Side-chain changes in a minibinder for an HK97 gp10 family protein

A helical phenylalanine lies amid aliphatic side chains and glutamates in the binding site of the target, an HK97 gp10 family phage protein from Bacteroides. The 66-residue binder meets this site mainly through its first helix and a short strand. All structures and binding effects here are predicted by computation, not measured in a laboratory.

Target sequence: MNNYEFDINTKSVTDMFNDFDKKLRKKTLVNVLKKSANILRKQTISNLKSVVKNIDRKDKYNNTLRKGIKVSVAKNSESVKVHLLGNYKLKWFELGTVPRYAKNFKRKKMQKERYTGSIKRYNFFANAKQQTETQVFNSIEENLTAIIKQINEKYKNK

Starting binder: MNTDEIIEYLKEFVKFAVSEMKREALSGEESSPDSFELPPPSHGEYRKELGLTEEEFLEFLKKRFS

In silico complex, binder last:
């Protein structure tokens, strides 16, 4: 006859486990992930500064390149994403562009396509991911471990 | 199991959960060059590595923390 239930007799032990589970609820976890993800966001901004002279130059909609590097939470609050989707120009510098040409079409004459430039693939975000990989996950572990420490201190003298 | 043992187990669980988050984040099937996603930690992968159903895993945890 197997007994699959522990005899969890101390209220303190049961309360501690439940408190840890409660602390891992979506809101607390999301905050830990956002804090750790910001490490990557900050490094991405730093790398972009070495690629673009002024990342704070505002366009006509008051947007900058810096503001386009964002930390967002998935709709269900289950994951956290660092992304470049806040400003479409960020992809130009991350991925580069194909050679671009413009036609100078004037009513009275045709002109050949004029080369208007291309942007080198700088990989400022890809490099930031590699540079901060260890730091990001260490930060997550440290913050989750800090929750354990808080719980332990709460119940240590009870 | 006493409170010190529970604390050590939770630390091991955190290490496992973060390791699985890292694996999932770095080996994502549809890796996008303009985003990096941190999935939520899940004891489901830890349960799966132990070869347990969710109910068995909960009983395993209760045993470990008694």
């Amino acid at each position: 006859m197997n007994n699959y239930e522990f005899d969890i007799n101390t209220k303190s032990v049961t309360d501690m486990f439940n408190d840890f589970d409660k602390k891992l609820r979506k809101k607390t976890l999301v905050n830990v992930l956002k804090k750790s993800a910001n490490i990557l966001r900050k490094q991405t901004i730093s790398n972009l500064k070495s690629v673009v002279k002024n990342i704070d130059r505002k366009d006509k909609y008051n947007n900058t390149l810096r503001k386009g590097i964002k930390v967002s939470v998935a709709k269900n609050s289950e994951s956290v994403k660092v992304h470049l989707l806040g400003n479409y120009k960020l992809k130009w510098f991350e991925l580069g562009t194909v050679p671009r040409y413009a036609k100078n079409f004037k009513r009275k004459k045709m002109q050949k396509e004029r080369y208007t430039g291309s942007i080198k693939r700088y990989n400022f975000f890809a490099n930031a991911k590699q540079q901060t990989e260890t730091q990001v996950f260490n930060s997550i572990e440290e913050n989750l471990t800090a929750i354990i420490k808080q719980i332990n201190e709460k119940y240590k003298n009870k | 199991m006493n409170t010190d043992e529970i604390i050590e187990y939770l630390k091991e669980f955190v290490k496992f959960a973060v390791s699985e988050m890292k694996r999932e984040a770095l080996s994502g099937e549809e890796s996008s060059p303009d985003s990096f996603e941190l999935p939520p930690p899940s004891h489901g992968e830890y349960r799966k590595e132990l070869g347990l159903t969710e109910e068995e895993f909960l009983e395993f945890l209760k045993k470990r923390f008694s």

Each design is made from, and compared with, the best design so far.

1. What happens when the starting binder receives F36E+K63F? It ranks far worse. Binder F36, on the strand, originally rests against target L40, K129 and F137, while K63 in helix 3 has no stable partner. The variant cannot be placed reliably, perhaps because a charged glutamate suits that largely nonpolar pocket poorly.

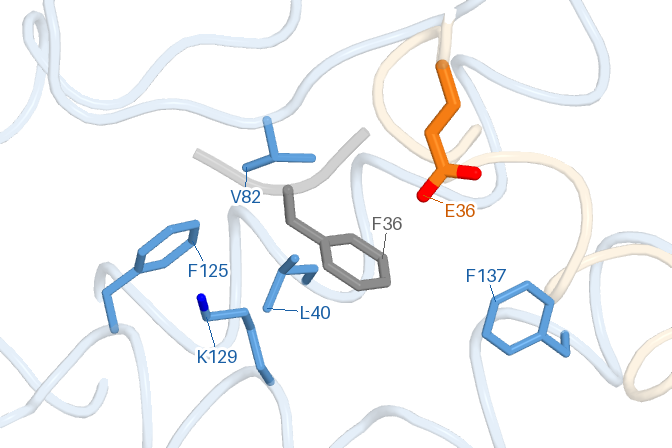
F36E overlaid on the earlier pose near target L40, K129 and F137, with the old side chain gray, the new one orange and target residues blue. Throughout, dashed lines are the polar contacts of just the one model drawn; only those that persist from model to model count as bonds in the text.

2. How does K22R+P33S fare? The ranking is essentially unchanged, so the starting binder stays. In helix 1, arginine preserves lysine's salt bridge to target E133 and contact with F137, adding a hydrogen bond to T134. Binder loop residue 33 trades packing against target L95 for glancing contacts. The changes may be neutral or may cancel.

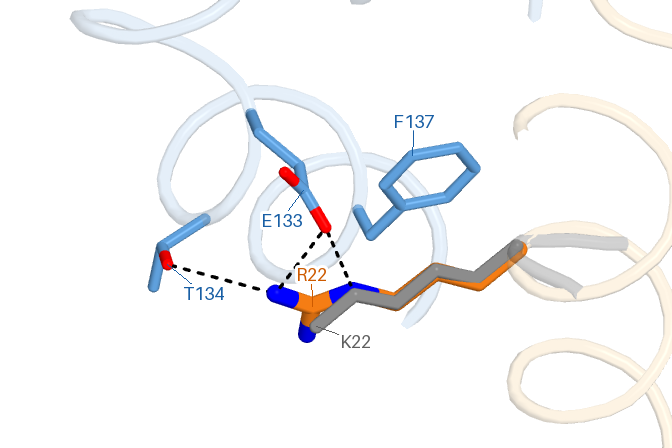
K22R beside target E133, T134 and F137.

3. What is the effect of V18I+E37K? The predicted effect is negative. In helix 1, isoleucine reaches target I140 as well as F137 and E141, but on the strand, lysine loses glutamate's hydrogen bond to target S79. The binder adopts a different pose, which could reflect either the added bulk or the reversed charge.

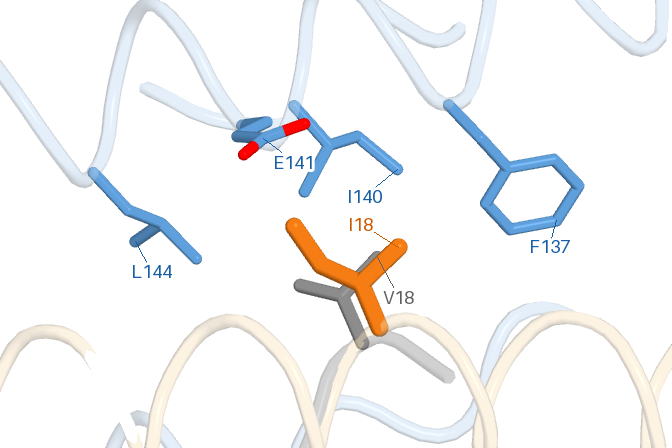
V18I among target F137, I140, E141 and L144.

4. Where does K22R+P41K rank? It ranks better, and both changes are carried forward. Arginine keeps the salt bridge to target E133, while the loop lysine only grazes target L29, where proline had packed. Binder M21 and L38 gain contact with target L33, though some packing elsewhere is lost. Since K22R brings no net gain in design 2, a more flexible loop may be helping, but P41K is never tested alone.

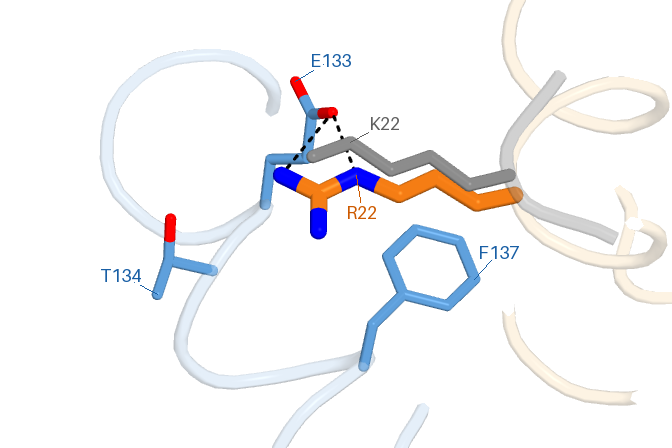
K22R with target E133, T134 and F137.

5. What follows from Y9K+V18A? This pair is expected to reduce affinity sharply. Both positions lie in helix 1, where Y9 leans on target F17 and V18 on target F137 and E141. No dependable pose emerges, plausibly because removing a ring and shortening the valine strip away too much nonpolar surface.

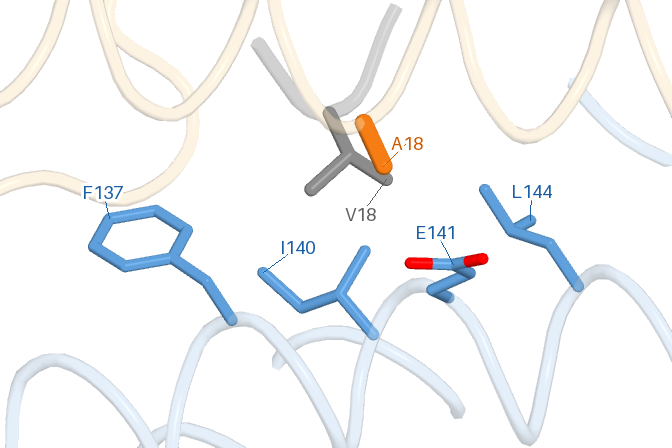
V18A near target F137, I140, E141 and L144.

6. How does H43P+F65V compare? The predicted effect is strongly positive, making this the best design so far. In helix 2, histidine merely brushes target D21, whereas proline settles against target L24 and may also steady the start of its helix. Binder M1 gains a backbone hydrogen bond to target N9. Position 65 in helix 3 has no lasting target contact before or after, so contacts cannot explain any share it has in the gain.

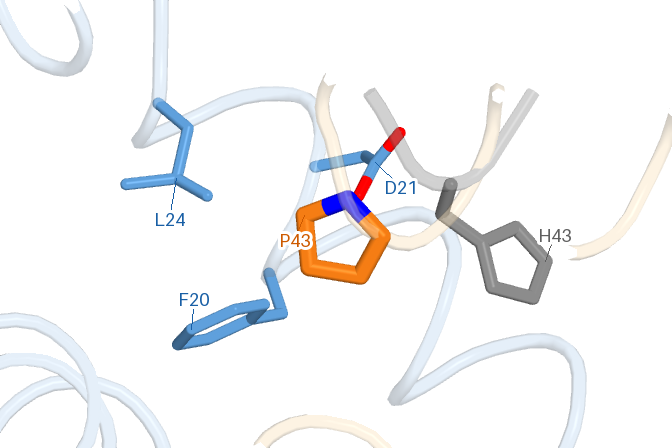
H43P beside target F20, D21 and L24.

7. What does F13V+L26D do? The design ranks worse. In helix 1, phenylalanine spans target F17 and F20, but valine reaches only F17. Farther along, aspartate puts a negative charge beside target E133, where leucine had packed, and binder E29 loses its salt bridge to target K129. Both lost packing and repulsion probably contribute.

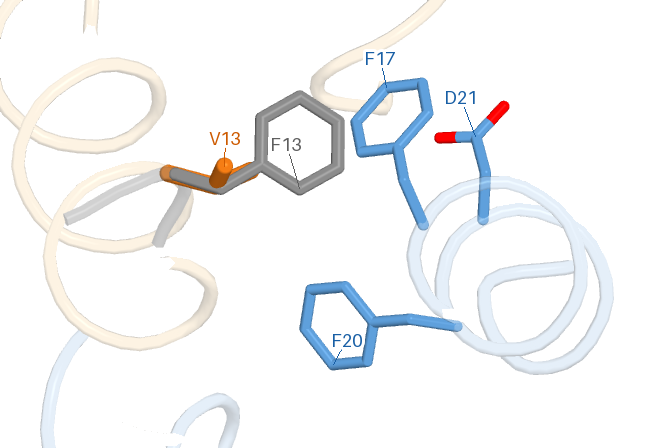
F13V near target F17, F20 and D21.

8. How does the binder respond to E37S+S42Y? The changes are expected to reduce affinity. The loop tyrosine gains contacts with target L24, R25, L29 and E78, but gives up serine's hydrogen bond to target D21. On the strand, the bond to target S79 also disappears. The added surface apparently fails to repay these losses.

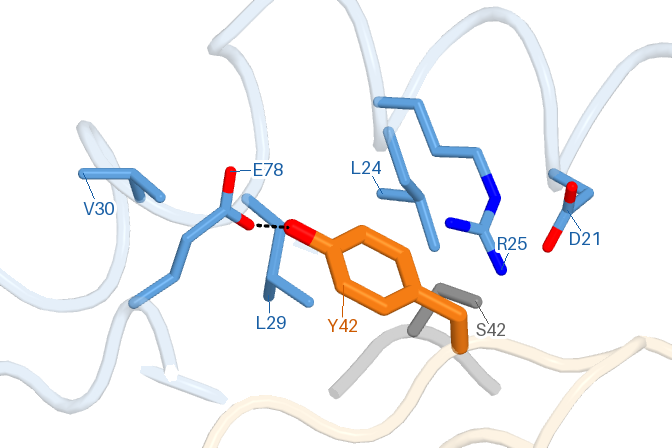
S42Y among target D21, L24, R25, L29 and E78.

9. What comes of V18H+S35H? A large negative effect is predicted. At binder position 18, histidine hydrogen-bonds to target E133 and still touches F137, but leaves I140 and E141. The strand histidine keeps target H83 and adds K81. A polar ring on the nonpolar face of helix 1 seems the likelier problem.

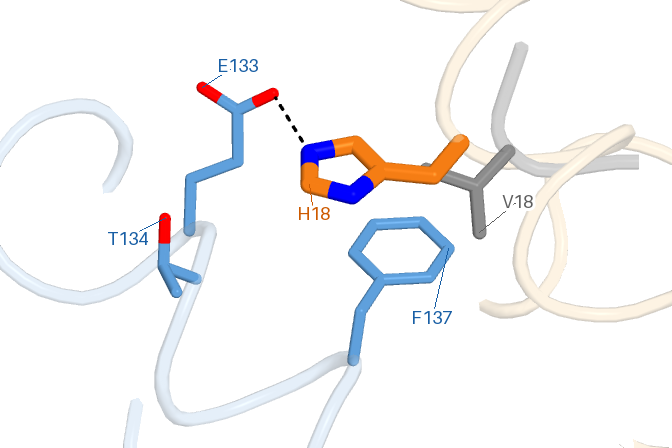
V18H near target E133, T134 and F137, with the old binder overlaid on the new pose.

10. Where does I7Q+R22F stand? It ranks much worse. In helix 1, glutamine hydrogen-bonds to target N152 but loses isoleucine's contact with target I148. Phenylalanine still lies against target E133 and F137, yet cannot supply arginine's salt bridge or hydrogen bond. Each end of the helix appears to lose chemistry that suits its surroundings.

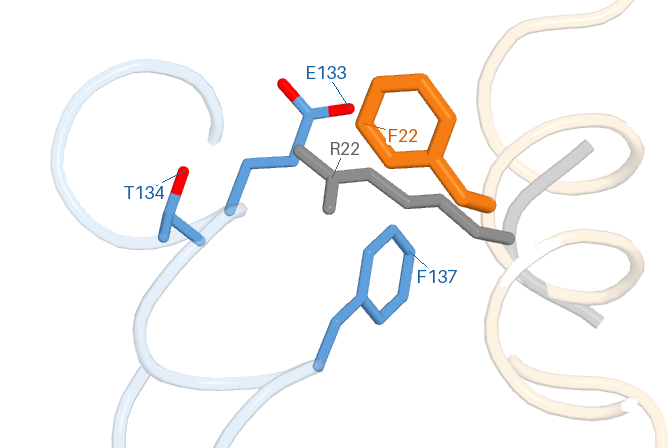
R22F beside target E133, T134 and F137.

11. What is predicted for F36M+E55T? The pair is expected to reduce affinity greatly. The binder sits differently, with position 36 losing both its pocket and its backbone hydrogen bond to target V82. In helix 3, position 55 parts from target F6. Methionine is nonpolar too, so the pocket may need phenylalanine's broad, rigid shape.

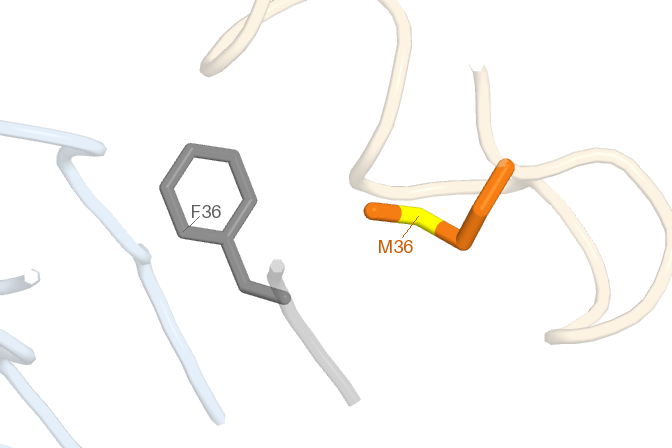
F36M, with the old binder overlaid on the new pose and no target residue near enough to draw.

12. How does F13W+P40Q perform? Its predicted effect is strongly negative. Tryptophan keeps target F20 but loses F17, and the loop glutamine only skims target E78, where proline had rested on E78 and S79. The pose shifts, suggesting that the larger ring or the looser loop disturbs the fit.

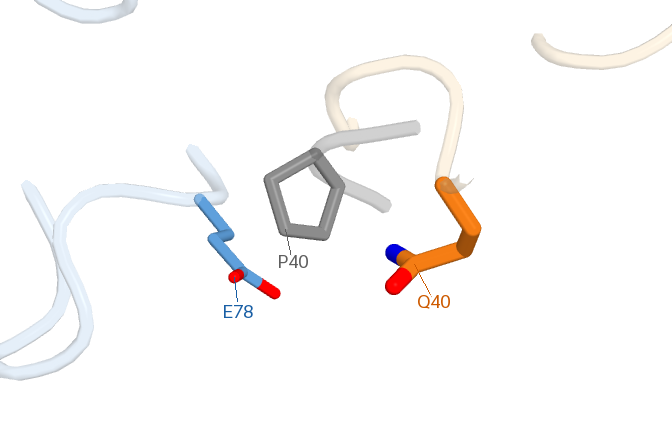
P40Q near target E78, with the old binder overlaid on the new pose.

13. What results from E29Y+E37R? This design ranks far worse. Tyrosine, late in helix 1, removes the salt bridge to target K129. Arginine on the strand loses the hydrogen bond to target S79 and the contact with K81. Both binder glutamates had lain against target lysines, so their negative charge probably matters.

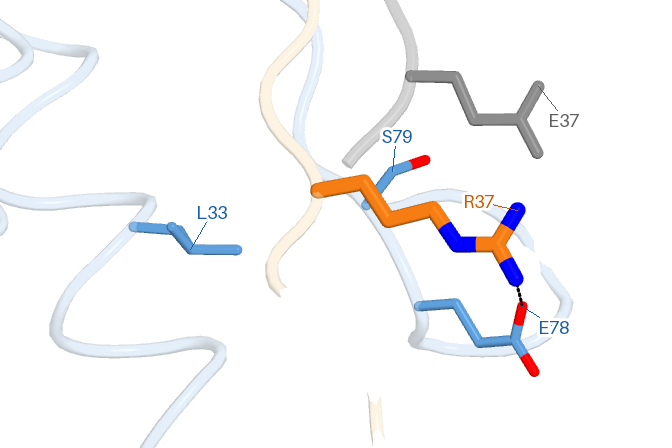
E37R near target L33, E78 and S79, with the old binder overlaid on the new pose.

14. What about S35F+F36A? A steep reduction in affinity is expected. The binder takes another pose, in which position 35 leaves target H83 and position 36 leaves target L40, V82, K129 and F137. Neighboring side chains on a strand point in opposite directions, so the relocated ring is unlikely to fill the vacated pocket.

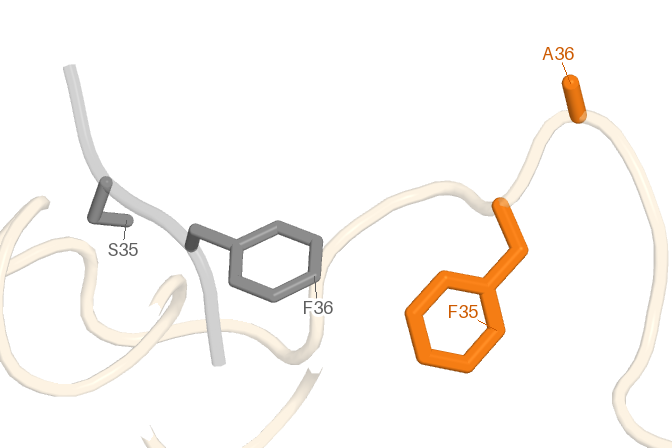
S35F+F36A, with the old binder overlaid on the new pose and no target residue within drawing range.

15. How does F13K+V14D rank? Far worse, and its placement is uncertain. In helix 1, F13 had covered target F17 and F20, while V14 had nestled among target F20, E141, L144 and I148. Burying charges on this mostly nonpolar surface is probably costly, particularly an aspartate near target E141.

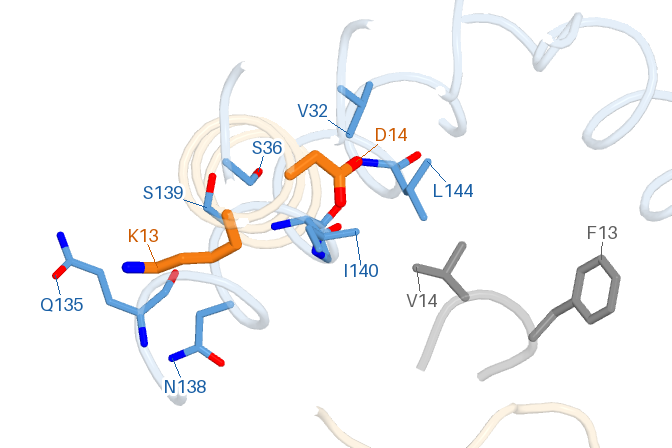
F13K+V14D overlaid on the earlier pose, with target residues including I140, E141 and L144.

16. What does K11M+E37F bring? The predicted effect is negative. Methionine in helix 1 packs against target T145 and I148, where lysine had hardly reached. However, the strand phenylalanine cannot hydrogen-bond to target S79, and binder E29 loses its salt bridge to target K129. These losses may mask a benefit from methionine.

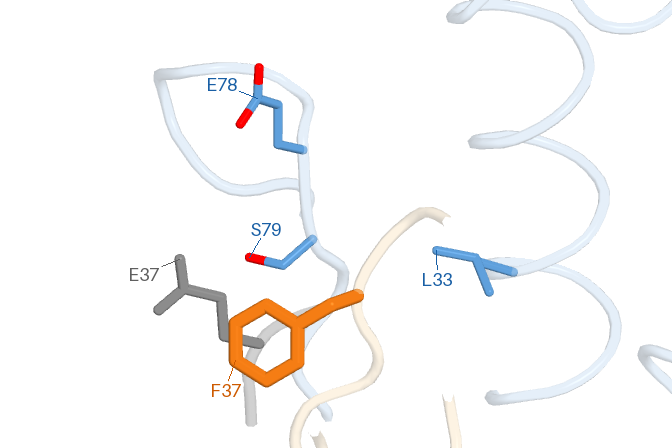
E37F near target L33, E78 and S79, with the old binder overlaid on the new pose.

The best overall is design 6, which carries K22R+P41K+H43P+F65V, ranks far better than the start and has a confidently predicted interface.

Final binder: MNTDEIIEYLKEFVKFAVSEMRREALSGEESSPDSFELPPKSPGEYRKELGLTEEEFLEFLKKRVS

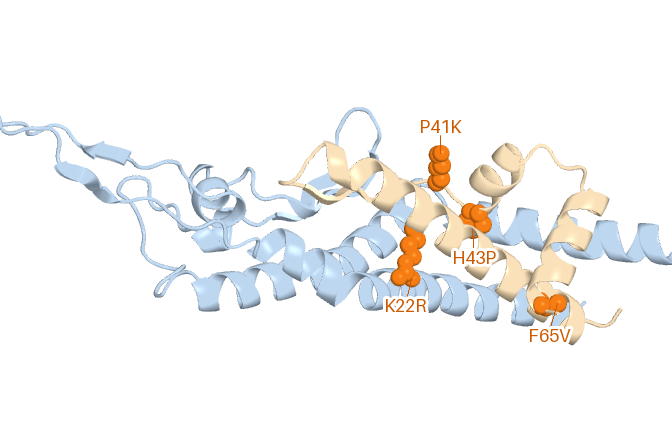
The final complex, with the target pale blue, the binder pale orange and side chains that differ from the start as orange spheres.

Because the changes come in pairs, preferences at single positions are inferences. The predictions favor a nonpolar face on binder helix 1, with F13 against target F17 and F20, and compact valines at 14 and 18 along the target helix from F137 to I148. Beyond that face, they favor a positive side chain at binder position 22 for target E133 and a negative one at 29 for target K129.

On the binder strand, whose backbone pairs with target V80 and V82, they favor phenylalanine at 36 beside target L40 and F137, and glutamate at 37 beside target S79 and K81. Binder P43, against target L24, accompanies the largest gain. The predictions disfavor charges on the nonpolar face, resized side chains at binder positions 13, 18 and 36, an acid next to target E133, and trading away salt bridges or hydrogen bonds for extra bulk.